Binding this site on the 2'-5' RNA ligase from Comamonadaceae means matching a chemically mixed surface. Its strands and loops present nonpolar side chains beside charged groups and exposed backbone, so a binder must cover the former without leaving the latter buried and unpaired. The candidate here is a 75-residue minibinder.

Target sequence: MAARRQLLIGLFPTREVQAKIETHRKEWLWPRGCSFPPLERLHLTLQYLDDQQEDAEQRLRAALAEVSTQPLELTLDRSCTWPNNVSVMQLSEHEGLRRLQRDITHVLLRAGFPLLVHVWTPHITIARHSEHAAGPTLRTPIRWTATEFRLVRSHFTSPFRHELLGSYPLH

Starting binder sequence: GLRVSERGELLLSLPANLSDADFARLERRFEAFPQIQLHYDKRRGTVYARYATANENGYRVIAALKWYVAELQAQ

Co-folded model of the target and the binder:
């Protein structure tokens, strides 16, 4: 069976931030049947695309390389389970983050990639299929300096895996 | 079909023949929309969606969902 694939463009927390998220996630009471992204797959999605053939992928990488945004000082300040049964870390408002997401969207649209344009809610998924899951208030906000965004191919296989396609420094 | 519930929710019933991987891709694509709940009944071959409020944004999200399901089935 051919594997299904998808592209994501996102910010990936450092190992230090991953560890702080895991400490918080362990404080929750989780229902049976939840799935938990492993720490190395925790991320804040900026955009999704369908998988691309090689020449379109090169065009995609060239467009992403045009993005110029300084490093972002992000703060994870709360967590909850959304009505869609995904448990998330949420962020304090950050103009630079919204500008980065908007800039990525613009360069991709200009390069001819169709995108799902919608109201975007920045978050890091910590559990899926987690209906009614509840955790404590996040006592200490988690600070995260994002210094790059990544282009990643998701492989919907057994096991699920990410393939790093590119890294784009923020400076 | 698309209808509005007594509570003002948008309820979609959309015939679709999706693999488990296709439905997982659909879920990931719509994860950033807190107000949408998705369910796939494989036996009936139907995607069910519930959006919390019948407003302009809800209709746009439902339209995007219908489009993406069609794309998944064309692959």
């Amino acid at each position: 069976m051919a594997a299904r694939r998808q592209l994501l463009i996102g910010l990936f927390p450092t190992r230090e931030v991953q560890a702080k998220i895991e400490t918080h996630r362990k404080e929750w009471l989780w229902p049976r049947g939840c799935s938990f992204p492993p720490l190395e797959r925790l991320h804040l999605t900026l955009q999704y695309l369908d998988d691309q053939q090689e020449d379109a992928e090169q065009r995609l990488r060239a467009a992403l390389a045009e993005v110029s945004t300084q490093p972002l000082e992000l703060t994870l300040d709360r967590s909850c389970t959304w009505p869609n049964n995904v448990s998330v870390m949420q962020l304090s408002e950050h103009e630079g983050l919204r500008r980065l997401q908007r800039d990525i969207t613009h360069v991709l649209l200009r390069a001819g990639f169709p995108l799902l344009v919608h109201v975007w809610t920045p978050h890091i998924t910590i559990a899926r299929h987690s209906e009614h899951a509840a955790g404590p208030t996040l006592r200490t906000p988690i600070r995260w300096t994002a210094t790059e965004f990544r282009l990643v191919r998701s492989h919907f296989t057994s096991p699920f895996r990410h393939e790093l396609l590119g890294s784009y420094p923020l400076h | 079909g698309l209808r509005v519930s007594e509570r003002g929710e948008l309820l979609l019933s959309l015939p679709a023949n999706l693999s488990d991987a296709d439905f997982a891709r659909l879920e990931r694509r719509f994860e950033a929309f807190p107000q949408i709940q998705l369910h796939y009944d494989k036996r009936r071959g139907t995607v069910y969606a519930r959006y919390a409020t019948a407003n302009e944004n809800g209709y746009r999200v439902i339209a995007a969902l219908k489009w993406y399901v069609a794309e998944l089935q064309a692959q």

Every structure and binding outcome described here is predicted by computation, not measured. Each mutant carries one or two replacements in the binder and is compared with the baseline, the best design up to that point.

## Mutant 1: Glu31Met/Gln37Tyr

Glu31Met/Gln37Tyr is computed to be strongly unfavorable. In the baseline, Glu31 in the binder's first helix forms a salt bridge with target Arg128 and a hydrogen bond with Thr125, while Gln37, in its third strand, bonds to the backbone of target Pro83. The mutant cannot be placed reliably on the target. Losing the carboxylate is a plausible cause, although the replacements are not separated here.

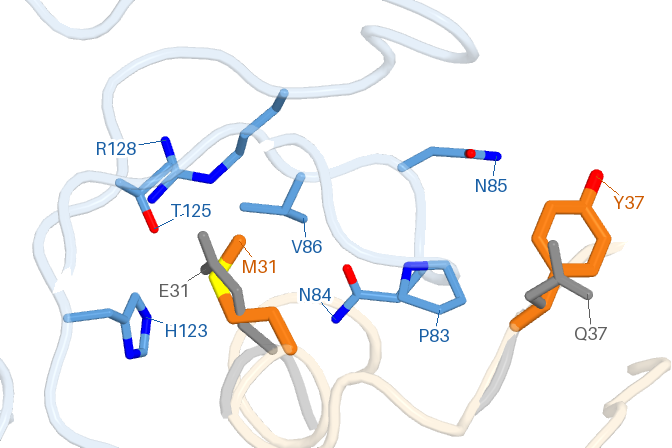
Glu31Met/Gln37Tyr overlaid on the baseline pose, with old side chains gray, new ones orange, and target residues, including Pro83, Thr125 and Arg128, blue. Dashes in these pictures mark polar contacts in a single prediction; some don't hold up in repeat predictions, and the text doesn't count them.

## Mutant 2: Ala24Lys/Glu27Asn

Ala24Lys/Glu27Asn is computed to be roughly neutral and is not kept. Both positions lie in the first helix. Lysine rests against target Phe156 as alanine does, and asparagine gives up only a glancing contact with target His129. Elsewhere, binder Trp67 gains packing against target Pro114, and binder Glu31 loses its packing against target Thr125.

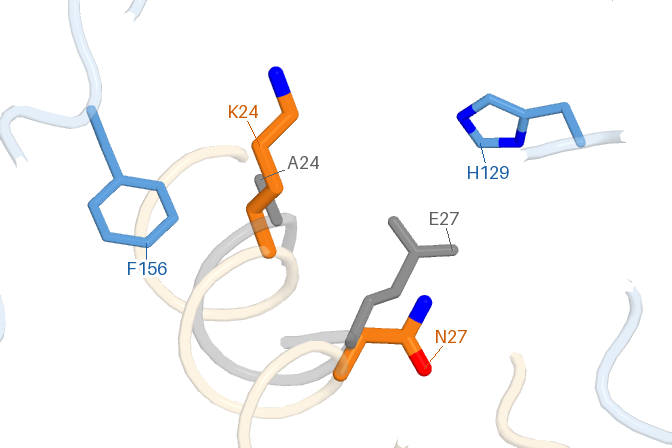
Ala24Lys/Glu27Asn beside target His129 and Phe156.

## Mutant 3: Arg28Gly

The computed effect of Arg28Gly is very unfavorable. Arg28, in the first helix, lies against target Phe156, Phe160 and Arg128, despite sharing the last one's charge, and its backbone bonds to target Tyr48. Glycine merely grazes Tyr48, and binder Phe30 loses target Leu116. The long side chain's packing apparently outweighs any repulsion, and glycine may also loosen the helix.

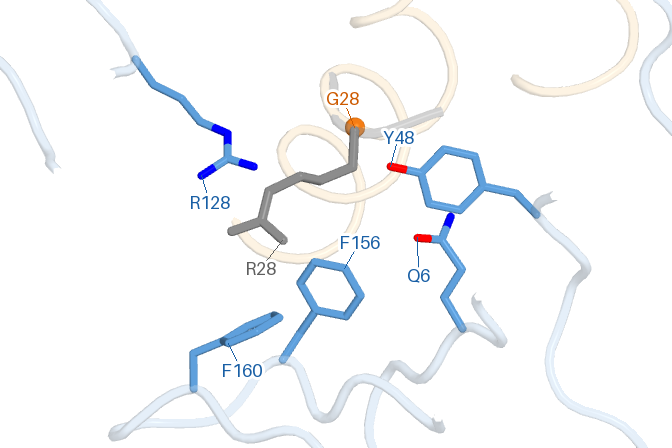
Arg28Gly among target Tyr48, Arg128, Phe156 and Phe160.

## Mutant 4: Glu27Lys

Glu27Lys is computed to be highly unfavorable. Binder Glu27 only brushes target His129, so its contacts do not explain why the mutant has no dependable binding pose. Since asparagine is tolerated in mutant 2, the trouble may be the added positive charge near target Arg128 rather than the missing acid.

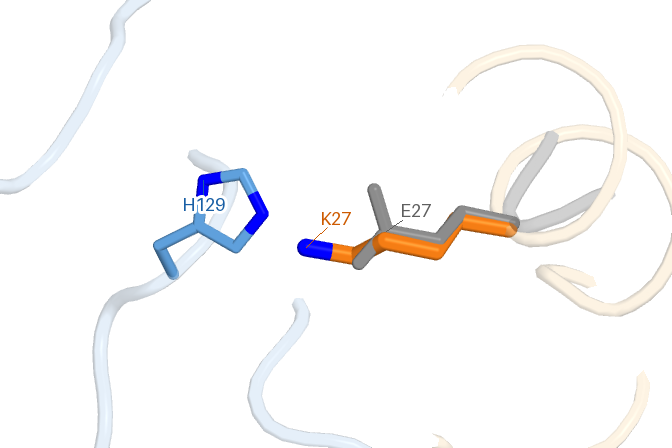
Glu27Lys superimposed on the baseline pose, next to target His129.

## Mutant 5: Ala21Val/Glu31Lys

For Ala21Val/Glu31Lys, the computed outcome is strongly unfavorable. Ala21 in the first helix touches target Arg4 in the baseline, but the mutant's placement is too uncertain to assign new contacts. Lysine at binder position 31 would turn the attraction to target Arg128 into repulsion, a likely cause, though valine may contribute.

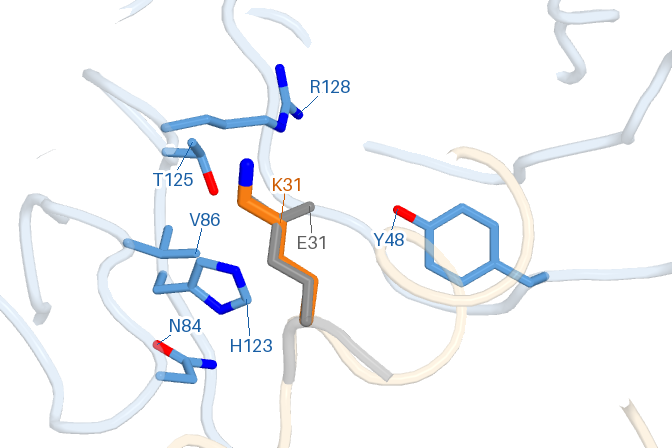
Glu31Lys laid onto the baseline pose, with target Val86, Thr125 and Arg128.

## Mutant 6: Glu31Asn/Leu72Gln

Glu31Asn/Leu72Gln is computed to be unfavorable by a wide margin. No reliable complex emerges. Leu72, in the second helix, has no persistent target contact, which points toward position 31, although an effect on the binder's fold remains possible. Asparagine can form hydrogen bonds, but it is shorter than glutamate and cannot make the salt bridge to target Arg128.

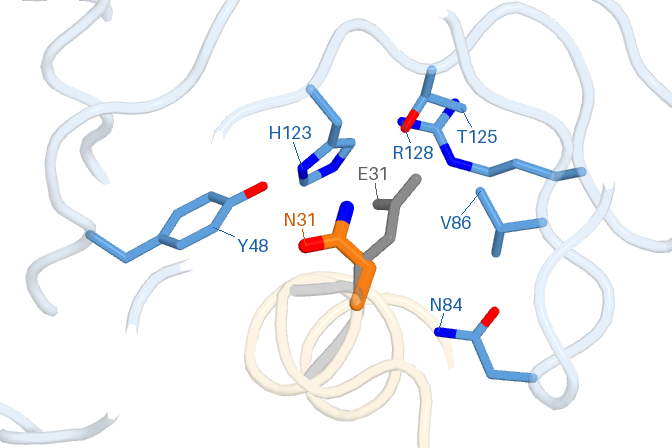
Glu31Asn overlaid on the baseline pose, near target Asn84, Thr125 and Arg128.

## Mutant 7: Arg29His/Gln75Met

Arg29His/Gln75Met is computed to be very unfavorable. In the first helix, His29 keeps contact with target Tyr48 and adds Leu116, but forfeits the salt bridge to Asp50. At the binder's C terminus, methionine loses glutamine's hydrogen bond to target Arg4. Bonds from the binder's backbone to target Gln6 and Tyr48 also disappear. The added packing seems a poor exchange, though either replacement could be responsible.

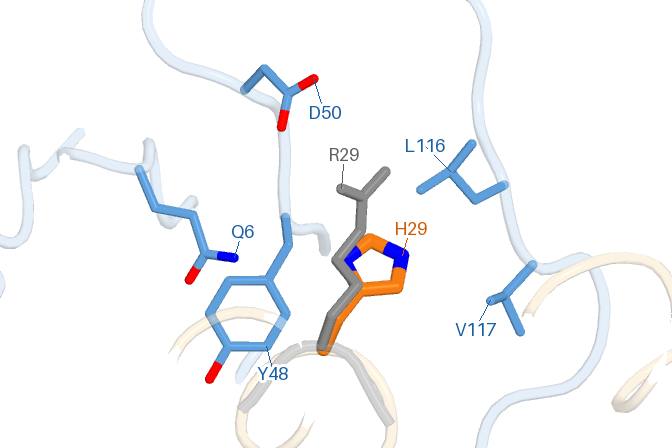
Arg29His with target Tyr48, Asp50 and Leu116.

## Mutant 8: Glu71Arg

Glu71Arg is computed to be favorable and becomes the baseline. Glu71, in the second helix, has no lasting target contact, whereas arginine forms a salt bridge with target Asp50. Nearby, binder Arg29 gains hydrogen bonds to target Gln6 and the Leu49 backbone, while binder Tyr68 releases Asp50. Offering this target acid a complementary charge probably accounts for the gain.

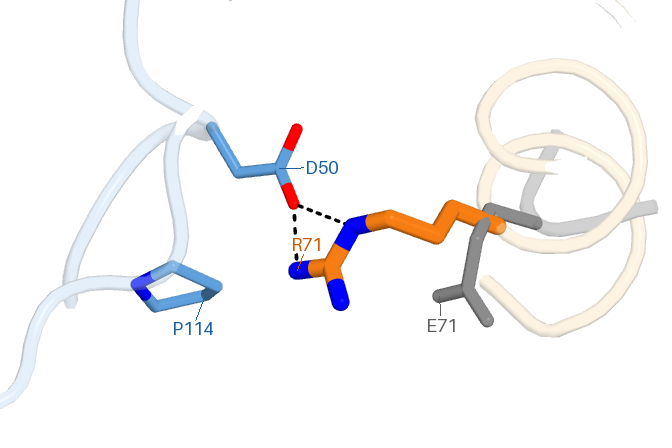
Glu71Arg near target Asp50 and Pro114.

## Mutant 9: Pro34His/Trp67Leu

The pair Pro34His/Trp67Leu is computed to be unfavorable. In the loop after the first helix, histidine preserves proline's packing against target Trp82 and its backbone bond to Asn84. In the second helix, the smaller leucine loses tryptophan's contacts with target Pro114 and Leu116. Binder Arg29 also loses its new hydrogen bonds. Reduced nonpolar coverage may matter, but neither replacement is tested alone.

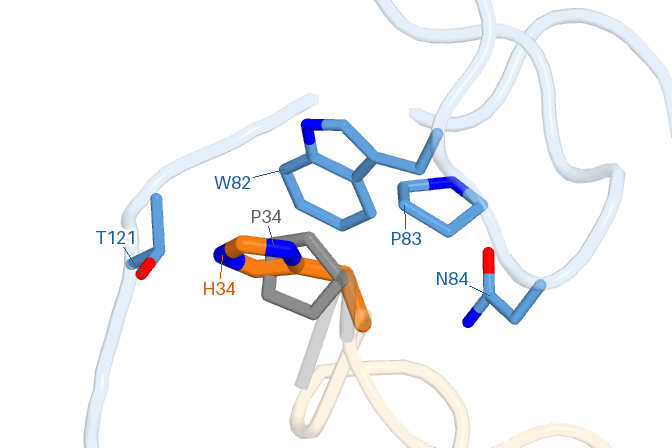
Pro34His beside target Trp82, Pro83 and Asn84.

## Mutant 10: Arg25Lys/Gln35Glu

Arg25Lys/Gln35Glu has a favorable computed effect, and both replacements are carried forward. Lys25, in the first helix, keeps arginine's contact with target Phe156, adds packing against Gln6, and donates hydrogen bonds to the backbone of Ala3 and Arg5. Binder loop residue 35 only skims target Pro83 before and after. The contacts suggest that lysine's compact ammonium group suits the target's N-terminal backbone, but a contribution from glutamate cannot be excluded.

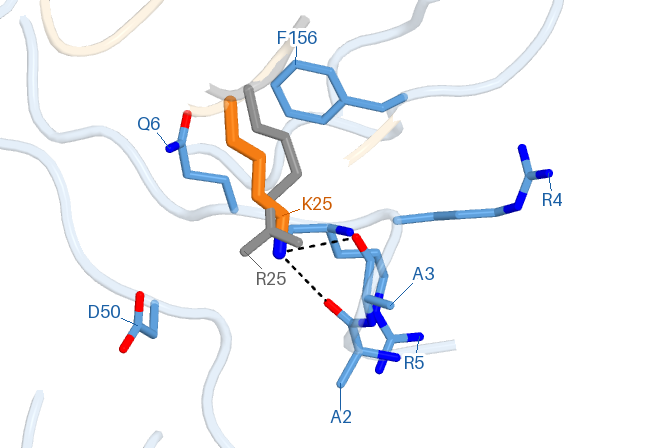
Arg25Lys with target Ala3, Arg5, Gln6 and Phe156.

## Mutant 11: Phe33Ala/Gln37Tyr

Phe33Ala/Gln37Tyr is computed to be favorable, and both replacements join the baseline. Binder loop residue 33 keeps its backbone bond to target Asn84 but shifts its packing from His118 to Val119. Tyr37 trades the bond to target Pro83 for packing against Asn85. Binder Phe30 now meets target His118, binder Pro34 meets target Thr121, and binder Glu27 bonds to target His129.

A smaller residue 33 may let the loop settle closer, although the credit belongs to the pair. That Tyr37 is acceptable here also points to Glu31Met as the main liability in mutant 1.

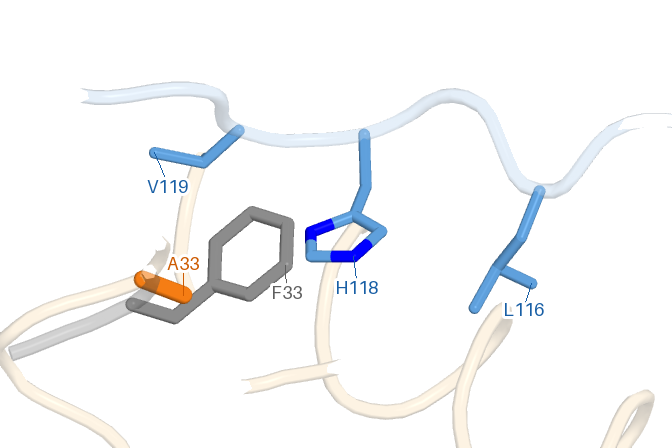
Phe33Ala alongside target Leu116, His118 and Val119.

## Mutant 12: Phe30Tyr/Gln75Phe

Phe30Tyr/Gln75Phe is computed to be unfavorable. The ring at position 30, in the first helix, leaves target Leu116 and His118 for Val117, and the binder's terminal residue loses a faint contact with target Ala3. Hydrogen bonds from the binder's backbone to target Tyr48, Thr121 and Asn84 are lost. The added hydroxyl may fit poorly and displace the adjoining loop, though its effect is not isolated.

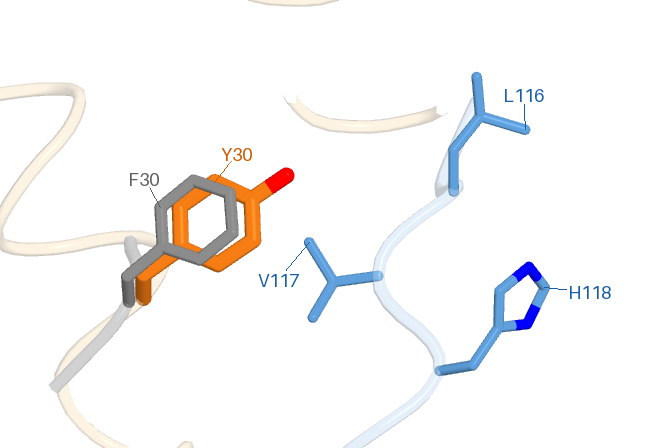
Phe30Tyr with target Leu116, Val117 and His118.

## Mutant 13: Asp22Val

Asp22Val makes essentially no computed difference, so the baseline stands. Asp22, in the first helix, scarcely reaches target Ala3 at this stage. Valine packs against that residue, but binder Arg28 loses packing against target Tyr48, and these small changes may offset each other.

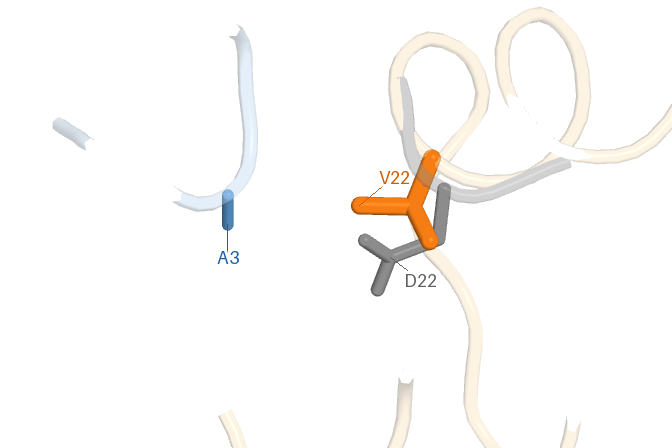
Asp22Val next to target Ala3.

## Mutant 14: Lys25Phe

Lys25Phe is computed to be unfavorable. The ring lies against target Arg4, Gln6 and Phe156 but cannot donate lysine's hydrogen bonds to the target backbone. Binder Asp22 gains a salt bridge with target Arg4, while binder Phe30 loses target Leu116. Together with mutant 10, this suggests that position 25 benefits from backbone recognition, which extra packing does not replace.

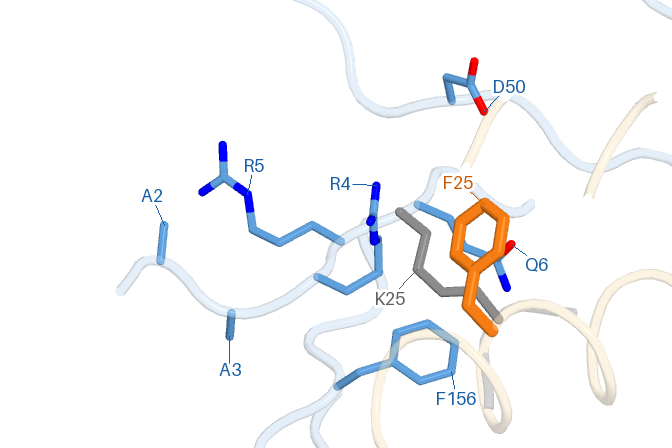
Lys25Phe among target Ala3, Arg4, Arg5, Gln6 and Phe156.

## Mutant 15: Glu31Leu/Ala32Ser

With Glu31Leu/Ala32Ser, the computed result is unfavorable. Leucine packs against target Asn84 and Val86 but abandons the polar links to Thr125 and Arg128. In the binder loop, Ser32 exchanges packing against target Trp120 for a bond to the Val119 backbone. This complex retains a defined pose, yet the result again suggests a need for glutamate at position 31, with the caveat that every replacement there has a companion.

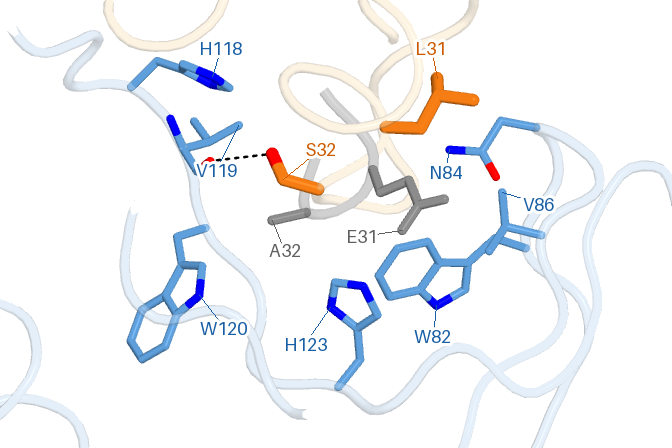
Glu31Leu/Ala32Ser with target Asn84, Val86, Val119 and Trp120.

## Mutant 16: Asp22Glu

Asp22Glu is computed to be about neutral and is not adopted. Either acid makes only marginal contact with target Ala3, and the other contacts are unchanged. As with valine, the tolerance fits a position at the edge of the interface.

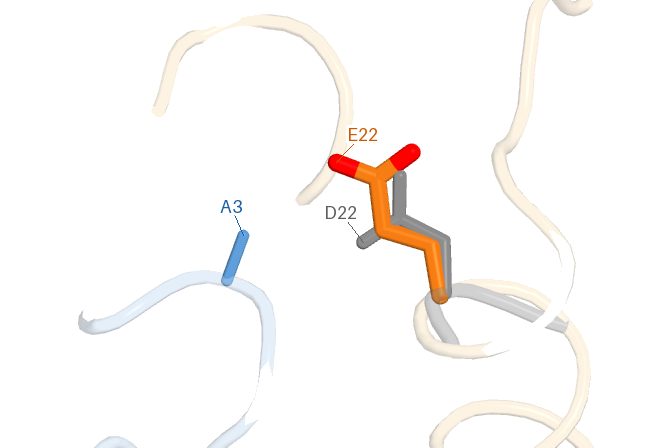
Asp22Glu beside target Ala3.

## Mutant 17: Pro34Leu/Ala64Ile

Pro34Leu/Ala64Ile is computed to be strongly unfavorable. Leu34 still touches target Trp82 and Thr121 but loses the backbone bond to Asn84, which histidine preserves in mutant 9. Ile64, in the second helix, keeps alanine's partners, target Leu116 and His118. Hydrogen bonds to target Tyr48 and His129 vanish as well, suggesting that added bulk at one or both positions pushes the surfaces out of alignment.

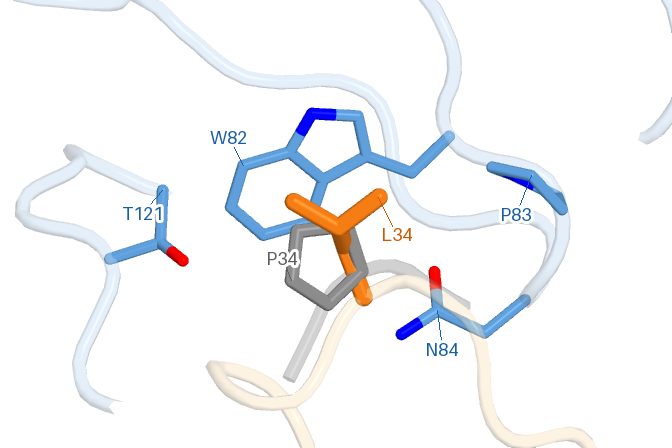
Pro34Leu near target Trp82, Asn84 and Thr121.

## Mutant 18: Glu27Tyr/Arg71Val

The combination Glu27Tyr/Arg71Val is computed to be unfavorable. Binder Tyr27 spreads over target Val86, Arg128 and His129 and bonds to the His129 backbone, but Val71 hardly reaches target Asp50. Given mutant 8, the lost salt bridge probably outweighs whatever tyrosine adds.

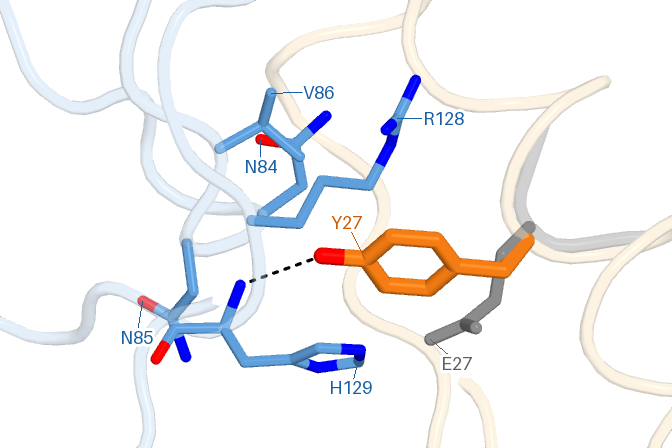
Glu27Tyr with target Val86, Arg128 and His129.

## The resulting design

The best design overall is mutant 11, which carries Arg25Lys/Phe33Ala/Gln35Glu/Gln37Tyr/Glu71Arg. It is computed to be far more favorable than the starting binder, and its interface is predicted with confidence.

Final binder sequence: GLRVSERGELLLSLPANLSDADFAKLERRFEAAPEIYLHYDKRRGTVYARYATANENGYRVIAALKWYVARLQAQ

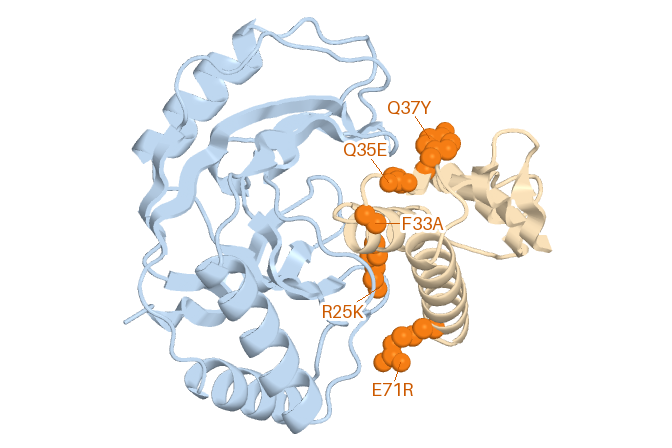
The final complex, with the target pale blue, the binder pale orange, and side chains that differ from the start as orange spheres.

## What the predictions favor

The predictions favor a first helix with specific polar anchors: Glu31 for target Thr125 and Arg128, Lys25 for the target's N-terminal backbone, and a long Arg28 across target Phe156 and Phe160. Target Asp50 is best met by positive charge, from binder Arg71 and probably Arg29. Binder Phe30, Ala64 and Trp67 cover the patch around target Leu116 and His118. The compact binder loop of Ala32, Ala33 and Pro34 offers its backbone to target Asn84 and Thr121, with binder Tyr37 against target Asn85.

Binder position 22 tolerates variety, but lysine at 27, glycine at 28 and phenylalanine at 25 are each disfavored. Paired replacements also argue, less directly, against removing the acid at 31, shrinking Trp67, adding a hydroxyl at 30, or enlarging residues 34 and 64. Across these mutants, extra packing does not make up for a lost polar anchor in predicted binding.